Engineer: How does a nanobody grip a helical surface where long, charged lysine and arginine side chains surround an exposed tyrosine? The target is a Cro/CI family transcription regulator from Herbaspirillum.

Target sequence: MSSHSKHRMLDENIAQGGTPIHSEQGMSPCRASLGQRLKSVRLQLGISQRQFAIALGTAPNHIYQIERGRSMPGAKLLRGMRERFGIDINWLLSGDADYVATTLLERELEKLARQFRHANRSARAMLLKTASFTASASL

Starting nanobody: EVKLVESGGGLVQPGGSLRLSCAASGSSVRLVYMGWYRQTPGKQRDLVADISTEGFTFYGDSVKGRFTISRDNTKNTVYLQMNSLKPEDTAVYYCYGETESNIKYWGQGTQVTVSS

Here is the predicted structure of the unmutated complex.
Amino acid sequence: MSSHSKHRMLDENIAQGGTPIHSEQGMSPCRASLGQRLKSVRLQLGISQRQFAIALGTAPNHIYQIERGRSMPGAKLLRGMRERFGIDINWLLSGDADYVATTLLERELEKLARQFRHANRSARAMLLKTASFTASASL
Amino acid sequence: EVKLVESGGGLVQPGGSLRLSCAASGSSVRLVYMGWYRQTPGKQRDLVADISTEGFTFYGDSVKGRFTISRDNTKNTVYLQMNSLKPEDTAVYYCYGETESNIKYWGQGTQVTVSS
Repeated sequence: MSSHSKHRMLDENIAQGGTPIHSEQGMSPCRASLGQRLKSVRLQLGISQRQFAIALGTAPNHIYQIERGRSMPGAKLLRGMRERFGIDINWLLSGDADYVATTLLERELEKLARQFRHANRSARAMLLKTASFTASASL
Repeated sequence: EVKLVESGGGLVQPGGSLRLSCAASGSSVRLVYMGWYRQTPGKQRDLVADISTEGFTFYGDSVKGRFTISRDNTKNTVYLQMNSLKPEDTAVYYCYGETESNIKYWGQGTQVTVSS
């Protein structure tokens, strides 16, 4: 099933543009990509650069410069992004689609483990039987 | 289609001033970022300054304190006031504009020459 809804949103941002320009030059791809990801998250949160800056204790122009790939956020600012807004800092820094998918898998595994620990003996047996059944289809 | 038309380039003595203008026309496309890059032969374009519709700005280190970027959102026009010009400011200056979706448009460039 779909584990790529975030990737579809990124595709929409790129695919809906006007005439592309080839002579684009700028900051390193890593920094520019971080800024674009941060802007995307902020827009999904529905807040302005000014509101975002106030919540993080920084200047609005600093948020602008980060989103434009002109500056990198420091450790204090990154911590604030995670603590105040729940932003996945590893994804923000790396941008790796496989990393995001891996993070979602880890969350699902943690949820499953918590449910298993709370389940009684017969429910645990059913969970293990279901897992064995689905996995044995490959053998 | 979006067209960016620069004006205001030319020849000026060191210590002099120039004001560049760039008007965007021909489209309902909103340019949320506008700015200026410059290029000398054999080098990549360097960011000079950019500005958002909200007036947030960035300046390259070599021009900070000497150049001022501004925009008129009703005219879709960006301006670059260049003061205290130096020979190293000699370059082709390109206007650019960028949509919310990060689609970029470039002007044709205007020559600025600072000759001692």

Analyst: It has to accommodate both the charges and the ring. Everything said here about structure and binding is computed, not measured. Numbering runs sequentially along each chain, without an antibody scheme.

Engineer: Edits always apply to the binder's current lead, initially this design. What about glutamate 54 to tyrosine with serine 101 to aspartate?

Analyst: The modelled interface deteriorates sharply, leaving no reliable pose. Glu54 in CDR2 only grazes target Gln49, and Ser101 in CDR3 grazes target Asn13, so their contacts don't explain it.

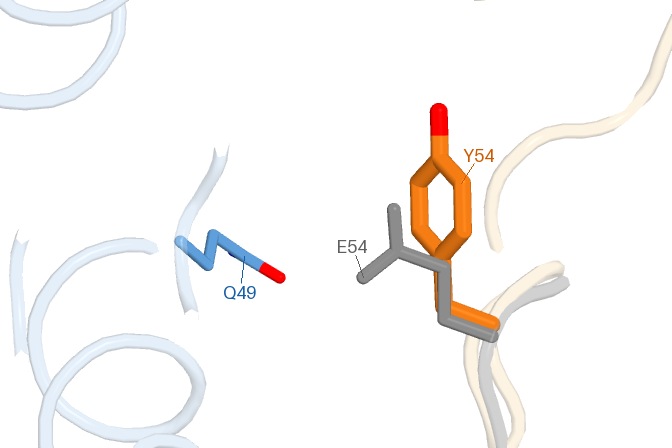
Glutamate 54 to tyrosine near target Gln49, with the old side chain gray, the new one orange and the target blue. Each close-up shows one of several predicted models, with close polar atoms joined by dashes; only those that persist from model to model count as bonds in the text.

Engineer: Tyrosine 33 to glutamine, with aspartate 50 to arginine?

Analyst: The modelled interface deteriorates badly. In the lead, CDR1's Tyr33 hydrogen-bonds to target Lys39 and rests against Tyr64 and Arg68. CDR2's Asp50 hydrogen-bonds to Tyr64 and forms salt bridges with target Arg68 and Arg70. The mutant has no dependable placement, possibly because another arginine repels those two.

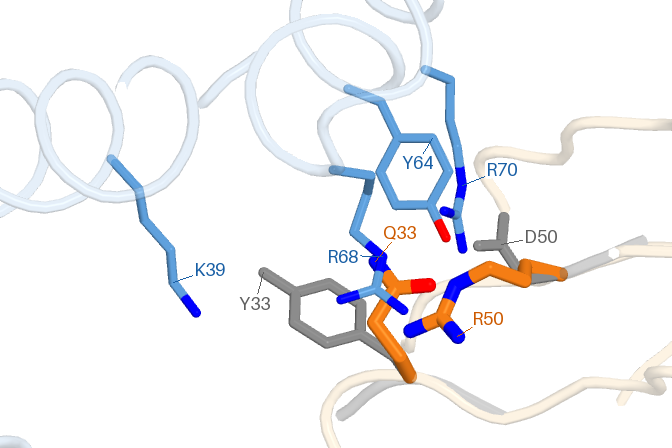
Aspartate 50 to arginine and tyrosine 33 to glutamine, with target Lys39, Tyr64, Arg68 and Arg70.

Engineer: Serine 101 to glycine and lysine 104 to leucine?

Analyst: This mutant's modelled interface deteriorates, and its pose is uncertain. Ser101 hardly reaches the target and Lys104, also in CDR3, makes no steady contact, so the cause is unclear.

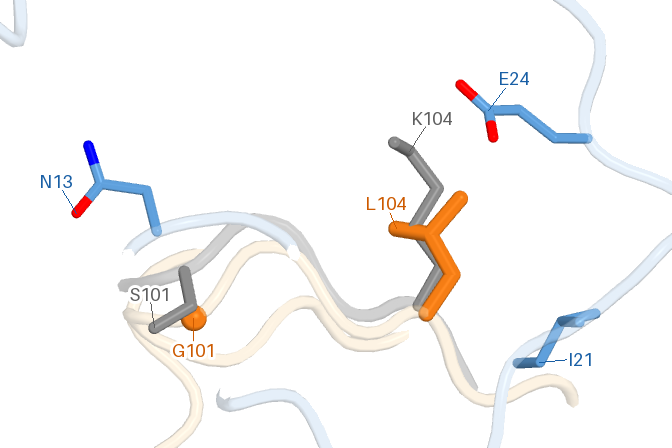
Lysine 104 to leucine and serine 101 to glycine, with target Asn13, Ile21 and Glu24.

Engineer: And serine 52 to asparagine plus phenylalanine 58 to asparagine?

Analyst: The modelled interface deteriorates. In CDR2, Ser52 lies against target Tyr64, and Phe58 against Gln65 and Arg70. The asparagines cannot be placed with confidence; perhaps the one at 52 crowds the target's ring.

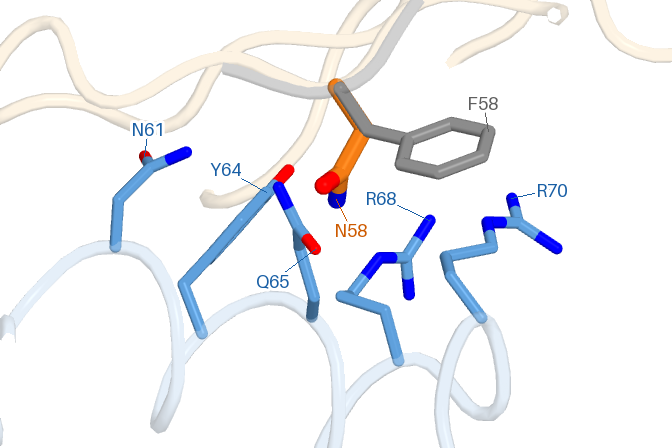
Phenylalanine 58 to asparagine, with target Tyr64, Gln65 and Arg70.

Engineer: Tyrosine 33 to aspartate, with phenylalanine 58 to tyrosine?

Analyst: The modelled interface improves, making this the current lead. Asp33 replaces the ring's contacts with salt bridges to target Lys39 and Arg68, plausibly a better match for two positive charges. Tyr58 retains Gln65 and Arg70 and adds a hydrogen bond to target Gln25. The pose also shifts, bringing binder Ser52 into a hydrogen bond with target Gln49, so neither edit takes sole credit.

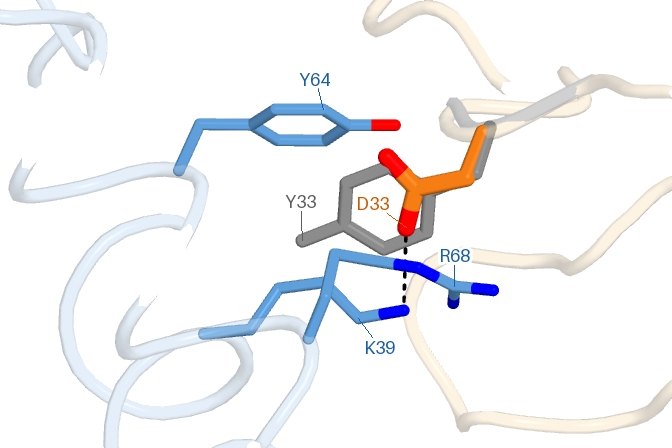
Tyrosine 33 to aspartate, with target Lys39, Tyr64 and Arg68.

Engineer: What happens with aspartate 33 to glycine and glutamate 100 to glutamine?

Analyst: The modelled interface deteriorates severely, with no clear pose. Glycine cannot make Asp33's salt bridges, a likely cost, although CDR3's Glu100, which leans on target Leu43, loses its charge too.

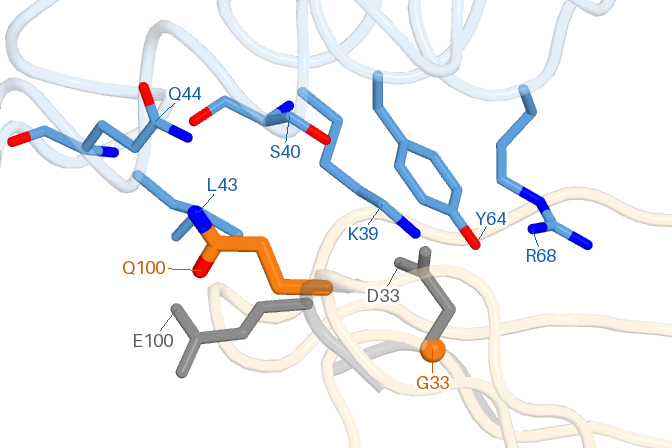
Glutamate 100 to glutamine and aspartate 33 to glycine, with target Lys39, Leu43 and Arg68.

Engineer: Aspartate 50 to asparagine, with tyrosine 96 to arginine?

Analyst: A steep deterioration of the modelled interface follows. Asp50 pairs with target Arg68 and Arg70, while CDR3's Tyr96 hydrogen-bonds to Arg68. Removing a negative charge and adding a positive one there may explain why no convincing pose emerges.

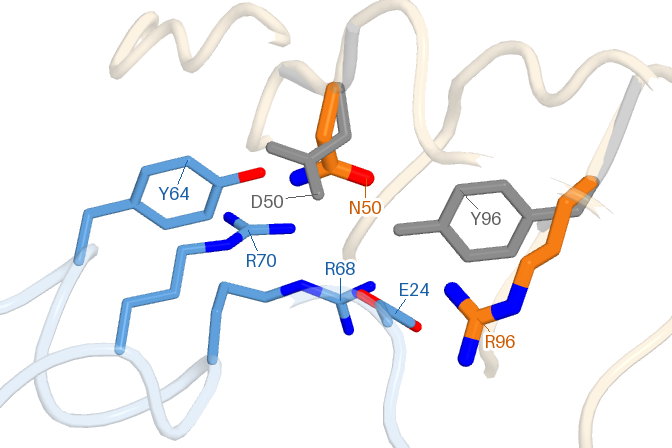
Aspartate 50 to asparagine and tyrosine 96 to arginine, with target Tyr64, Arg68 and Arg70.

Engineer: Aspartate 50 to histidine and serine 52 to glycine?

Analyst: The modelled interface deteriorates greatly, and the placement is doubtful. Histidine cannot supply the negative charge facing the target's arginines, and glycine lacks the hydroxyl that Ser52 offers Gln49. Either could matter.

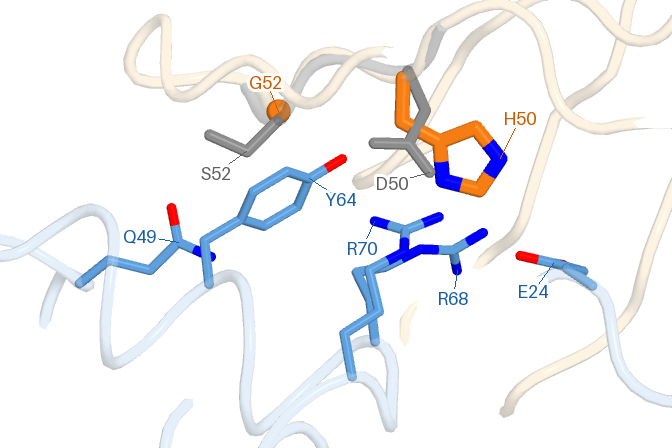
Aspartate 50 to histidine and serine 52 to glycine, with target Gln49, Tyr64, Arg68 and Arg70.

Engineer: Isoleucine 51 to valine with threonine 57 to valine?

Analyst: For this pair, the modelled interface deteriorates sharply. Both CDR2 residues hydrogen-bond through their backbones, Ile51 to target Tyr64 and Thr57 to Asn61. Valine could do likewise, so the contacts don't account for the unresolved pose.

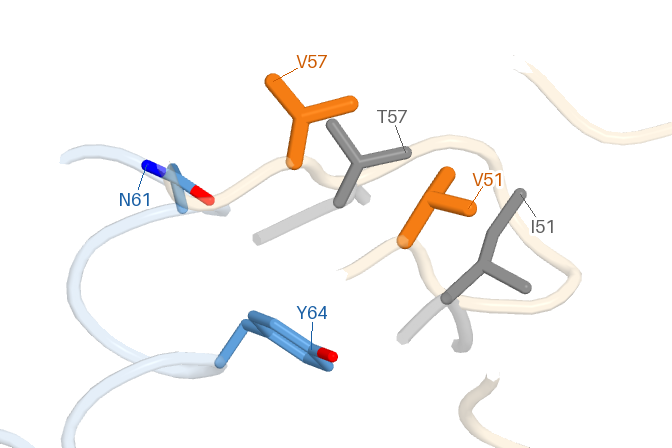
Threonine 57 to valine and isoleucine 51 to valine, with target Asn61 and Tyr64.

Engineer: Aspartate 50 to glutamate, with tyrosine 96 to leucine?

Analyst: The modelled interface improves, and both edits carry forward. The longer Glu50 keeps both arginine salt bridges and lies along target Tyr64 and Arg68, though the hydrogen bond to Tyr64 goes. Leu96 gives up tyrosine's hydrogen bond and merely brushes Arg68, while binder Tyr37 gains one to Arg70. Retaining the charge probably helps, but the edits cannot be separated.

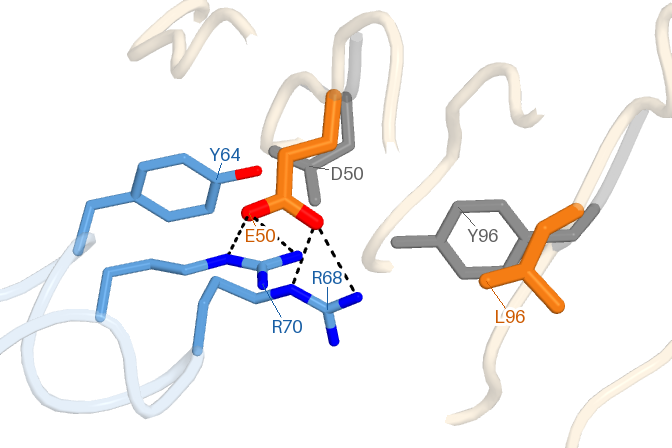
Aspartate 50 to glutamate and tyrosine 96 to leucine, with target Tyr64, Arg68 and Arg70.

Engineer: Phenylalanine 56 to leucine and tyrosine 58 to leucine?

Analyst: With these, the modelled interface improves, giving a new current lead. Leu56 in CDR2 keeps phenylalanine's contacts with target Gln49, Arg50, Pro60 and Tyr64, dropping Asn61. Leu58 keeps Gln65 and trades Arg70 for Tyr64 and Arg68. Binder Tyr37 loses its bond, but Asp33 and the Ser52 backbone gain hydrogen bonds to Tyr64, and the Glu54 backbone gains one to Arg50. Smaller side chains may let the loop settle closer.

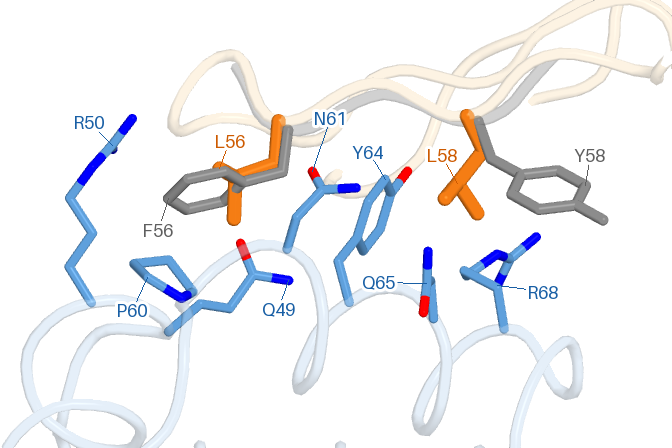
Phenylalanine 56 to leucine and tyrosine 58 to leucine, with target Arg50, Pro60, Tyr64 and Gln65.

Engineer: Glutamate 54 to lysine, with leucine 56 to tryptophan?

Analyst: The modelled interface deteriorates drastically, without a trustworthy pose. Glu54 now forms a salt bridge with target Arg50 and hydrogen-bonds to the backbone of Gln49 and Arg50. Lysine reverses that charge, and tryptophan may be too large for Leu56's niche.

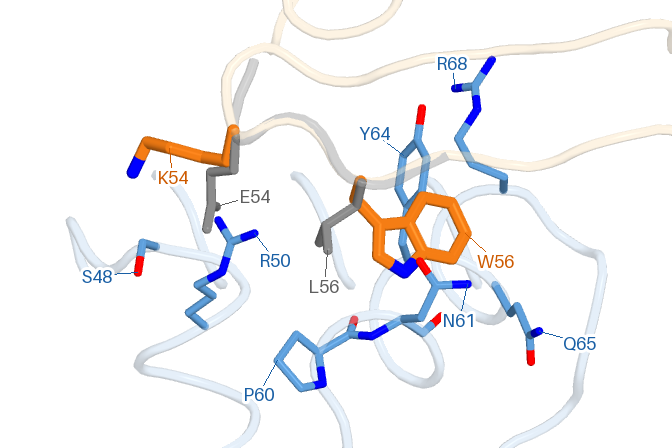
Leucine 56 to tryptophan and glutamate 54 to lysine, with target Arg50, Pro60 and Tyr64.

Engineer: Leucine 58 to glycine and serine 101 to isoleucine?

Analyst: The modelled interface holds about level, and the current lead stays. Gly58 loses leucine's packing, just skimming target Tyr64, and neither residue at 101 makes steady contact. Binder Glu50 regains packing against Tyr64 and Arg68, perhaps compensating, while Glu98 and Asn102 lose some polar contacts.

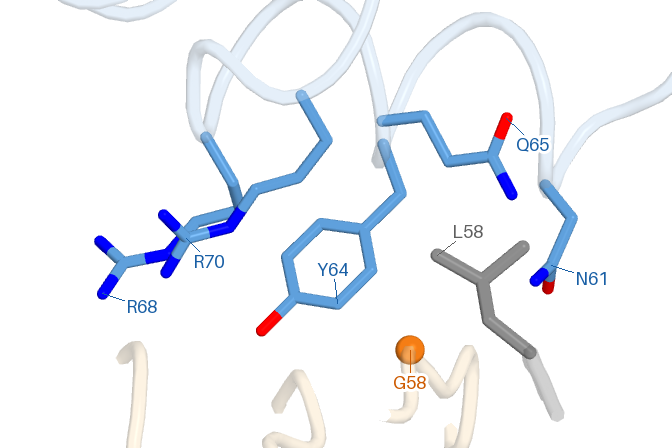
Leucine 58 to glycine, with target Tyr64, Gln65 and Arg68.

Engineer: Aspartate 33 to threonine, with leucine 56 to aspartate?

Analyst: The modelled interface deteriorates heavily, and no pose is credible. Threonine cannot form Asp33's salt bridges, and aspartate puts a charge where Leu56 covers target Pro60 and Tyr64. Both are plausible costs.

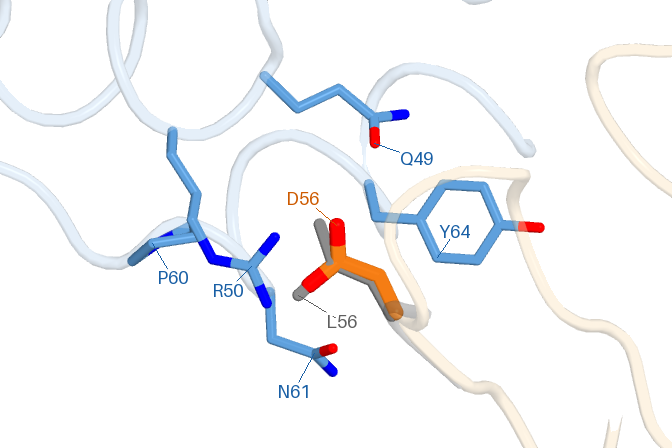
Leucine 56 to aspartate, with target Gln49, Arg50, Pro60 and Tyr64.

Engineer: Aspartate 33 to asparagine and lysine 104 to asparagine?

Analyst: Here the modelled interface deteriorates sharply, leaving the placement uncertain. Asparagine has aspartate's shape without its charge, suggesting that the salt bridges to target Lys39 and Arg68 matter. Lys104 only grazes target Gln36, but both mutants altering it fare worse, so it may contribute.

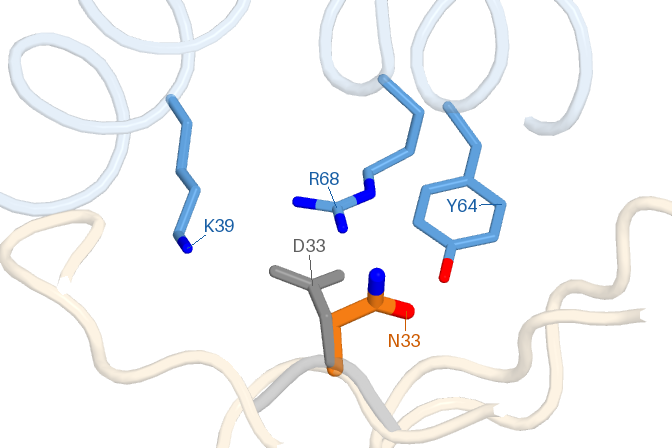
Aspartate 33 to asparagine, with target Lys39, Tyr64 and Arg68.

Engineer: Which design comes out best?

Analyst: The one carrying Asp33, Glu50, Leu56, Leu58 and Leu96. Its modelled interface improves greatly on the start, though the prediction is only moderately confident.

Final sequence: EVKLVESGGGLVQPGGSLRLSCAASGSSVRLVDMGWYRQTPGKQRDLVAEISTEGLTLYGDSVKGRFTISRDNTKNTVYLQMNSLKPEDTAVYYCLGETESNIKYWGQGTQVTVSS

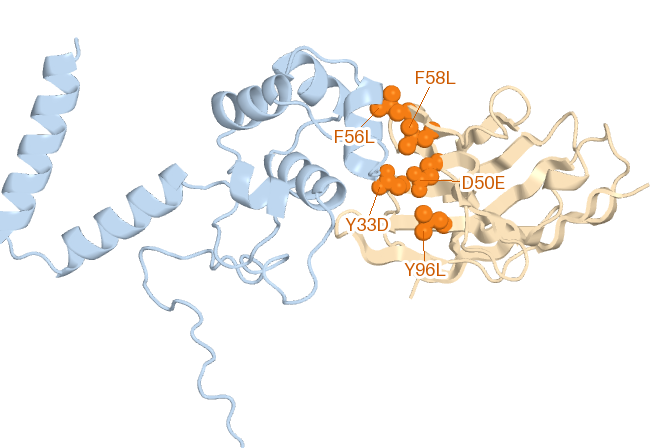
The final complex, target pale blue and binder pale orange, with side chains that differ from the start as orange spheres.

Engineer: So what does this target want?

Analyst: The predictions favor acidic side chains facing its positive charges: binder Asp33 and Glu98 at target Lys39 and Arg68, Glu50 at Arg68, and Glu54 at Arg50. They also favor a CDR2 fitted around target Tyr64, with serine at 52, a moderately sized hydrophobic residue at 56, and backbone hydrogen bonds from Ile51 and Thr57. Position 58 looks more tolerant. Binder Glu100 and Asn102 extend the interface to target Leu43, Gln36 and Ser40.

They disfavor neutralizing or reversing the acids at 33, 50 and 54, tryptophan or aspartate at 56, and arginine at 96. Because every mutant pairs two edits, these single-position preferences remain inferences.